Biochemist: The target is a PhoU-like phosphate transport regulatory protein from Lactobacillales: MLRSQFEEDLEKLHNQFYAMGQEVLSQINRTVRAFVTHDRDLAKEVIEQDAEVNEYELKLEKKSFEIIALQQPVSQDLRTVLTVLKAVSDLERMGDHAVSIAEATIRMKGEERIPAVEEEIKKWDEMLKIS

The starting nanobody, numbered sequentially, is: QVQLQESGGGLVEAGGSLRLSCLGSGLTFSRFLMGWFRQAPGKEREFVASITSSGSRTNYADSVKGRFTISRDNAKNTVYLQMSSLKPEDTAVYYCAGVHIRTGAVWGQGTQVTVSS

This is the structural model for those sequences.
């Protein structure tokens, strides 16, 4: 019975991916709140939070490479690791959009509409089902 | 259809430098996460360095951080590993690998690096 180093590594990968997802979801929720309430301090926190998201991304990419090289998964197992890589890339892009909105919030000169931020929010809705 | 070919390996004295190249052929190289692995005699293959498809992020094994630099030139379909301050412990066959998020991994055949004391 070979269960296995691969299954253990995949569980660790999944746990780290879940943690990254929670961090990005936090960025999204906080950046929207900062924008609508004009909260510059919260927007700064969203930007600072991005360092943690970047660290998760680096760890997940490295771990995925190591799993593929050391354990040479095939078929469904390989597809599972590749799916994580794809999802990590998508999460990082969503985090970047959250940071862009936070940066715009810091630059706001009042309660004026900023069409560029509204466009980022629309792209976000398409990339990520809000829930 | 995708092939990787390493070059630039050889014999070098401890403390010396060497630059490895990995040339890709057969498809759009710029979509691949690329990296280097190595295998010393009697040891398992280990991660050395990786670089994202755009080149914006790099990762290194602790044992080489600060001494090795990975880079890429997507116009030339090439990934580089600049190795400096080489140690006898760096002696290994160095393999280039690429991962595409839709198709999986591709490996080169390896290039020998030997560091003499």
């Amino acid at each position: 019975m070979l269960r296995s180093q691969f299954e253990e590594d995949l569980e660790k990968l999944h746990n780290q991916f879940y943690a990254m997802g929670q961090e990005v979801l936090s960025q999204i929720n906080r950046t929207v709140r900062a924008f609508v309430t004009h909260d510059r301090d919260l927007a700064k926190e969203v930007i600072e939070q991005d360092a943690e998201v970047n660290e998760y991304e680096l760890k997940l990419e490295k771990k995925s490479f190591e799993i593929i090289a050391l354990q040479q998964p095939v078929s469904q197992d390989l597809r599972t690791v590749l799916t994580v890589l794809k999802a990590v890339s998508d999460l990082e892009r969503m985090g970047d959009h959250a940071v862009s909105i936070a940066e715009a919030t810091i630059r706001m000169k009042g309660e004026e509409r900023i069409p560029a931020v509204e466009e980022e929010i629309k792209k976000w809705d398409e990339m990520l089902k809000i829930s | 259809q995708v092939q990787l070919q390493e070059s630039g390996g050889g014999l070098v004295e401890a403390g010396g430098s060497l630059r490895l190249s990995c040339l890709g052929s057969g498809l759009t190289f710029s979509r691949f996460l690329m990296g280097w692995f190595r295998q010393a005699p009697g040891k398992e293959r280990e991660f050395v360095a990786s670089i994202t498809s755009s080149g914006s992020r790099t990762n290194y094994a602790d044992s080489v951080k600060g001494r090795f630099t990975i880079s890429r030139d997507n116009a030339k379909n090439t990934v580089y590993l600049q190795m400096s301050s080489l140690k006898p412990e760096d002696t290994a066959v160095y393999y280039c690998a690429g991962v595409h998020i839709r198709t999986g991994a591709v490996w080169g055949q390896g290039t020998q690096v030997t560091v003499s004391s």

Structural biologist: All structures and binding effects here are computed, not measured.

Biochemist: The binder's G35 and T52 graze target F65 and E61, respectively. Does the G35F+T52L variant bind less well?

Structural biologist: Yes, far less well in the prediction, with no reliable pose. The added bulk may not fit, so the starting design remains the current lead.

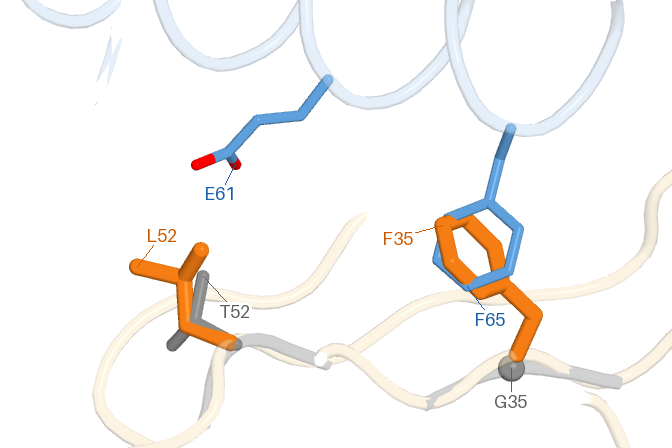
G35F+T52L on the earlier pose near target E61 and F65, with old side chains gray, new ones orange and target residues blue. In every panel, a dashed line is a polar contact in that particular model; the text counts only contacts that most of the models share.

Biochemist: Binder S50 rests against target F65. Does G35A+S50R+T52S improve binding?

Structural biologist: No, predicted binding is much worse, and no convincing complex emerges. A long, charged arginine may suit that aromatic surface poorly.

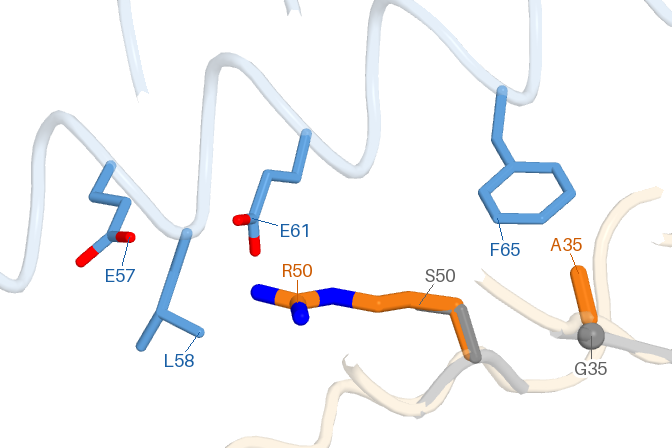
S50R and G35A on the earlier pose, near target E61 and F65.

Biochemist: Binder L33 contacts target F65, while N59 touches target L58 and K62 and hydrogen-bonds to the L58 backbone. Does L33Y+G35Y+N59V sacrifice strength?

Structural biologist: Yes, predicted strength collapses, leaving no trustworthy pose. Two tyrosines could crowd F65.

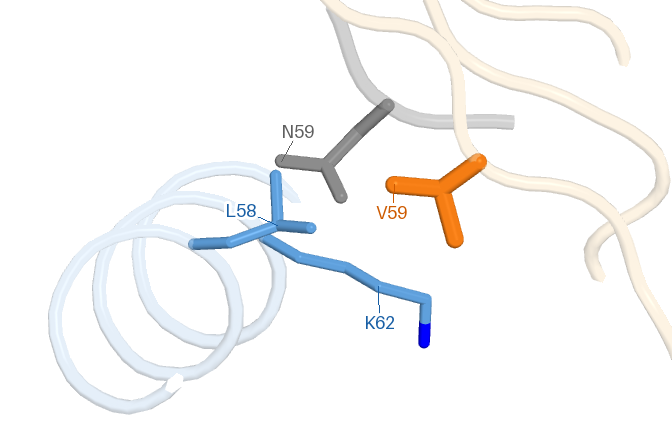
N59V beside target L58 and K62.

Biochemist: Binder I101 lies against target L85 and K86, and A105 brushes target I68. Would L33I+I101L+A105S compromise the hold?

Structural biologist: Unlikely; the predicted hold tightens, making this the current lead. I33 keeps F65, L101 shifts to target L82, S105 settles against I68, and binder R57 adds packing with target E61. These modest reshapings may fit better, though none is tested alone.

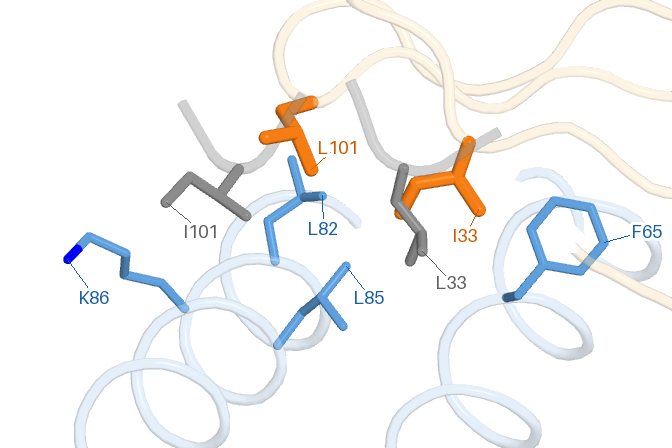
I101L and L33I among target F65, L82, L85 and K86.

Biochemist: With binder S50 on target F65 and L101 on target L82, would S50V+L101F lose grip?

Structural biologist: Yes, the modelled grip loosens drastically, and the binder's placement becomes uncertain. Both substitutions add hydrophobic bulk, perhaps in the wrong shape.

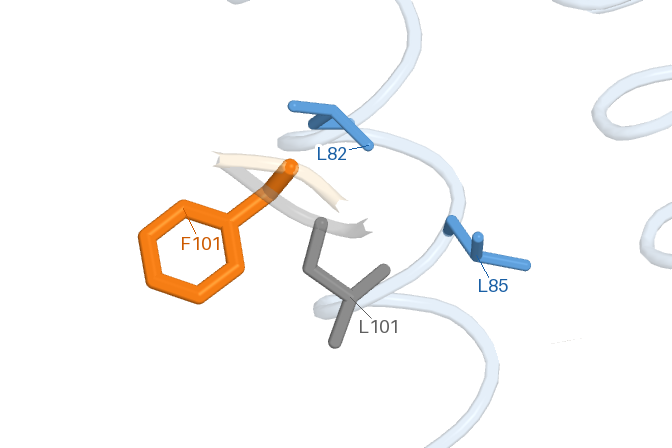
L101F on the earlier pose, near target L82 and L85.

Biochemist: Binder S50 still meets target F65, T52 lacks a steady partner, and T58 skims target L58. Does S50N+T52N+T58Y bind less well?

Structural biologist: No, it is predicted to bind better and becomes the current lead. N50 stays on F65, N52 remains unpartnered and Y58 hardly reaches L58, so the contacts don't explain the gain.

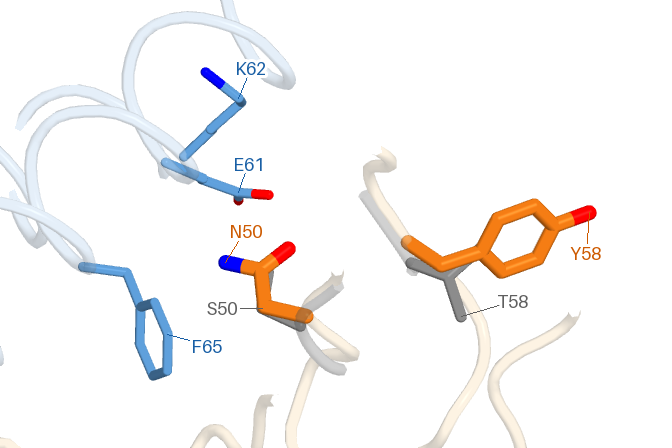
S50N and T58Y with target E61, K62 and F65.

Biochemist: Binder R57 lies along target E57 and L58 and forms salt bridges with E57 and E61. Binder G104 grazes target I68 and L78. Does G35I+R57Y+G104L improve binding?

Structural biologist: No, computed binding is far worse, without a dependable pose. Tyrosine cannot form those salt bridges, and replacing either glycine could cause crowding.

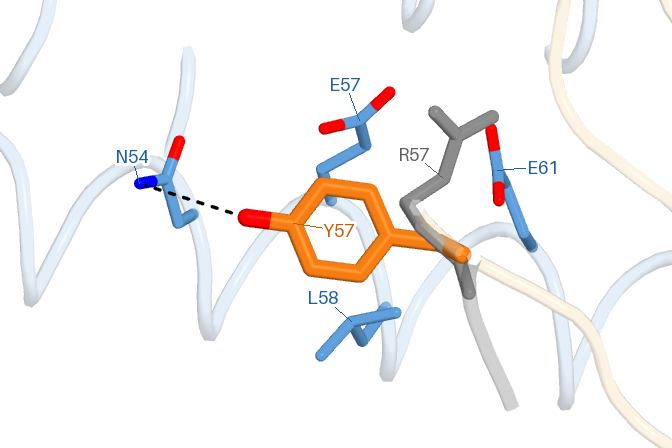
R57Y near target E57, L58 and E61.

Biochemist: Does R57V+N59M, which replaces both that arginine and the asparagine bonded to the target's L58 backbone, sacrifice strength?

Structural biologist: Yes, predicted strength falls. V57 retains only target L58, while M59 touches L58 and K62 without the hydrogen bond. Losing the charge opposite the glutamates is a plausible cause.

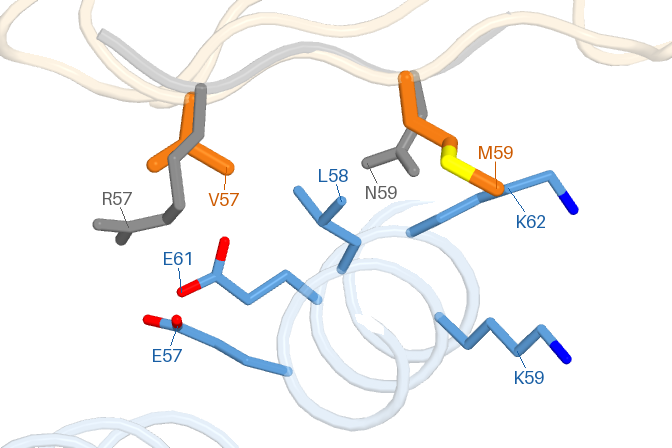
R57V+N59M with target E57, L58, E61 and K62.

Biochemist: Would G35F+N59E compromise the hold, with binder G35 near target F65 and N59 against target L58 and K62?

Structural biologist: Very likely; the predicted hold is far weaker, with no settled pose. Glutamate might complement the nearby lysines, but F35 also featured in an earlier setback and could mask any benefit.

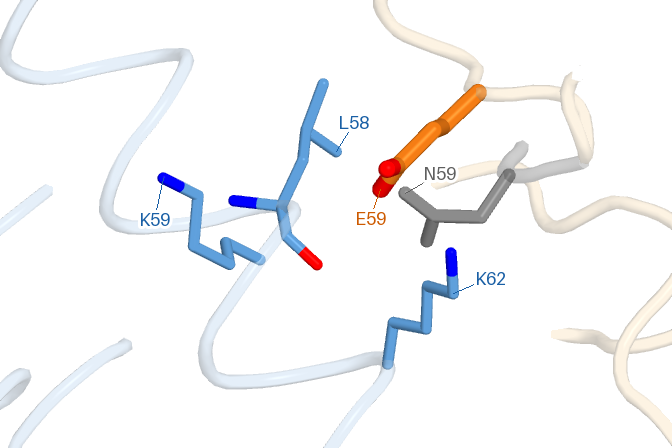
N59E near target L58, K59 and K62.

Biochemist: Would G35W+R57Y+N59W lose grip? It changes the glycine by target F65, the salt-bridging arginine and the asparagine on target L58.

Structural biologist: Yes, severely, in a prediction that finds no credible pose. Crowding at 35 or the missing charge could suffice, so we learn little about W59.

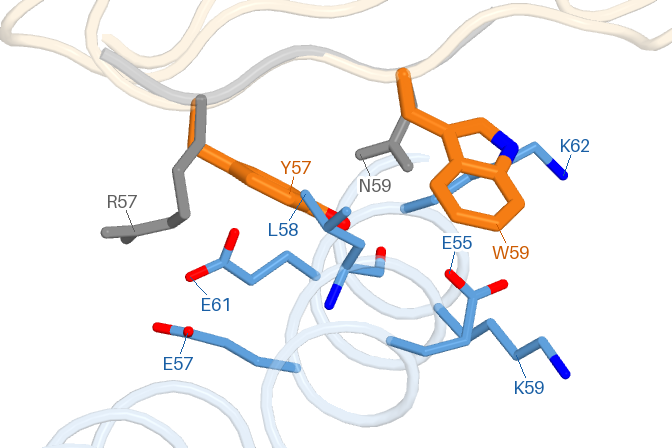
R57Y and N59W on the earlier pose, near target E57, L58, E61 and K62.

Biochemist: Binder Y58 and A97 only brush target L58 and F65, respectively. Does Y58V+A97V bind less well?

Structural biologist: No, about as well in the model, and the current lead stays. V58 remains peripheral and V97 presses on F65, but binder R45 loses target L70, possibly cancelling the gain.

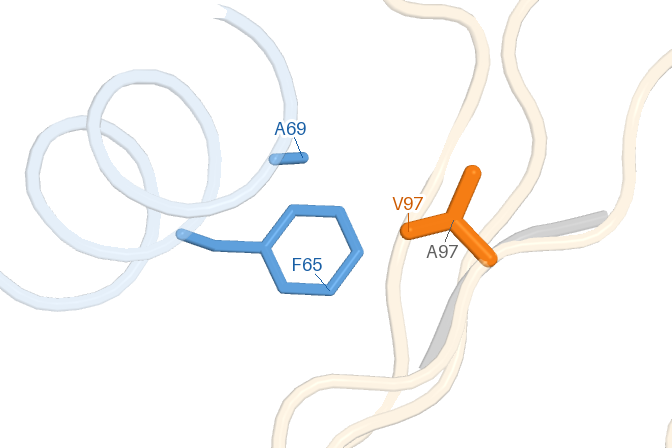
A97V beside target F65 and A69.

Biochemist: Binder I33 and N50 both contact target F65, and H100 grazes target L82. Does I33L+N50W+H100F improve binding?

Structural biologist: No, predicted binding is much worse. L33 keeps F65, W50 reaches target E61 and F65, and F100 skims target L78. However, binder R45 and S105 lose target L70 and I68, suggesting the larger rings displace the binder.

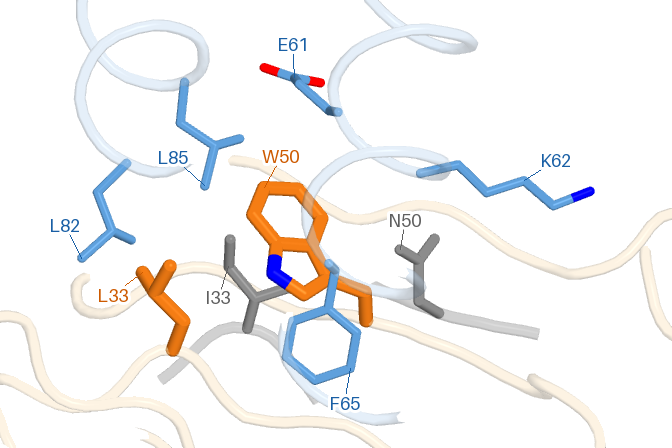
N50W and I33L with target E61, F65, L82 and L85.

Biochemist: Binder G35 and N50 border target F65, and G104 sits near target I68 and L78. Does G35A+N50R+G104N sacrifice strength?

Structural biologist: Yes, heavily; the prediction cannot place the binder reliably. A35 and R50 fared badly together before, hinting at limited room around F65.

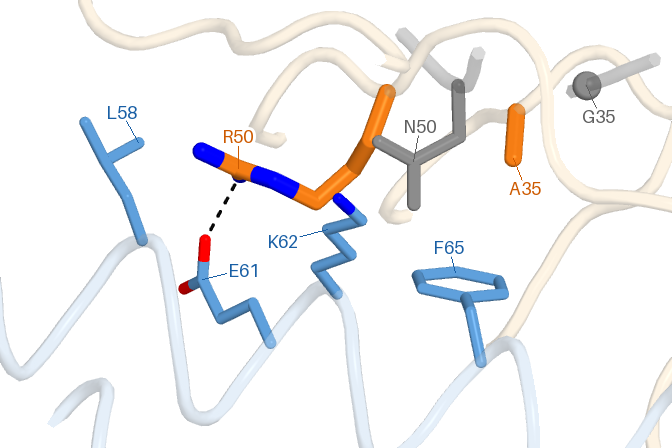
N50R and G35A near target E61, K62 and F65.

Biochemist: Binder R57 pairs with target E57 and E61, while S105 touches target I68 and hydrogen-bonds to Q72. Would R57K+S105Y compromise the hold?

Structural biologist: Yes, the predicted hold weakens. K57 bridges target E57 and E92 but gives up E61 and the arginine's packing. Y105 meets I68 and L78 without the Q72 bond, and binder W107 loses target L70 and its bond to the A69 backbone. Charge alone may not replace arginine, or the tyrosine may disturb its neighbors.

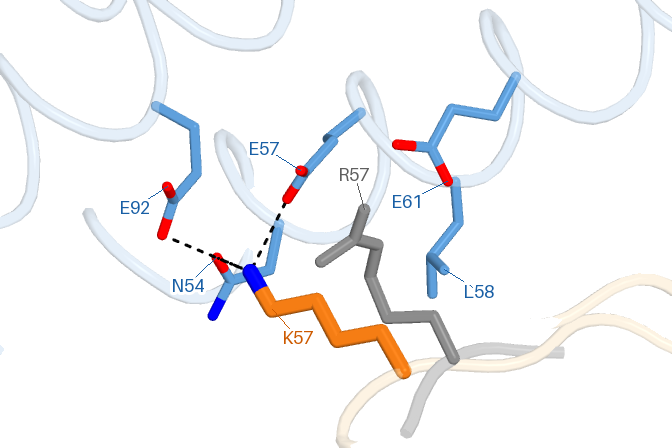
R57K with target E57, L58, E61 and E92.

Biochemist: Binder Y58 skims target L58, and N59 contacts L58 and K62, with its backbone hydrogen bond. Would Y58W+N59Y lose grip?

Structural biologist: No, the predicted grip tightens, giving a new current lead. W58 stays peripheral, while Y59 gives up the hydrogen bond and spreads across target L58, K59 and K62. Its ring may suit the leucine and the lysines' hydrocarbon stems, though W58 could contribute too.

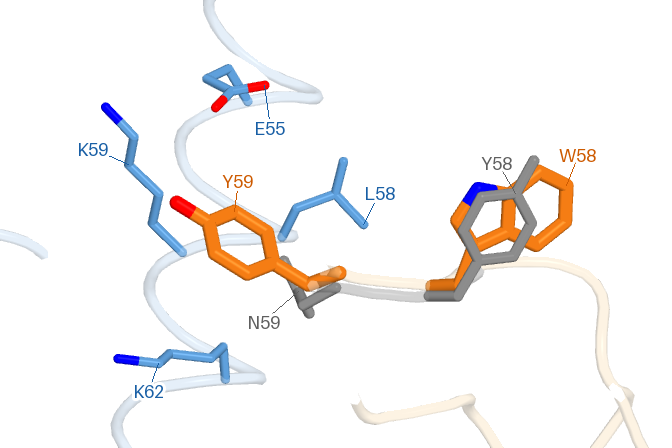
N59Y and Y58W beside target L58, K59 and K62.

Biochemist: Which design is best overall?

Structural biologist: That one, carrying L33I+S50N+T52N+T58W+N59Y+I101L+A105S. It is predicted to bind far better than the start, with moderate confidence in its interface: QVQLQESGGGLVEAGGSLRLSCLGSGLTFSRFIMGWFRQAPGKEREFVANINSSGSRWYYADSVKGRFTISRDNAKNTVYLQMSSLKPEDTAVYYCAGVHLRTGSVWGQGTQVTVSS

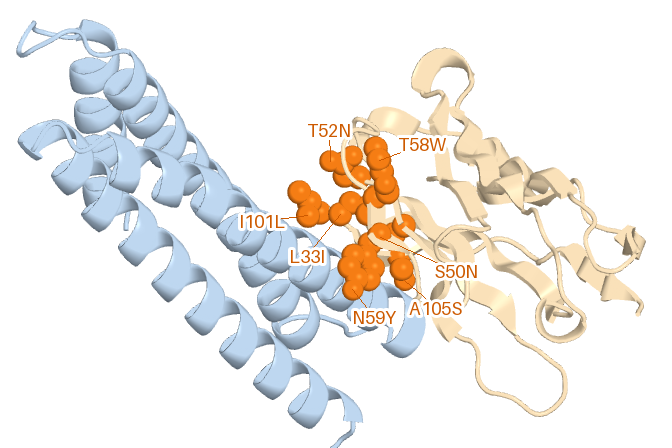
The final complex, with target pale blue, binder pale orange and changed side chains as orange spheres.

Biochemist: What does this target want from a binder?

Structural biologist: The predictions favor a close, mostly hydrophobic fit around target F65, supplied by binder I33, F37, F47, N50 and V99. Binder L101 covers target L85, small S105 meets I68, and framework R45 and W107 hold the A69–L70 patch. They also favor arginine at binder 57, facing target E57 and E61, and tyrosine at 59 across target L58, K59 and K62. Binder 58 tolerates varied side chains.

They disfavor replacing G35 or R57, or putting arginine, tryptophan or valine at binder 50. Those substitutions always come with others, so individual blame is inferred, but the pattern suggests preserving the salt bridges and not overfilling the space around F65.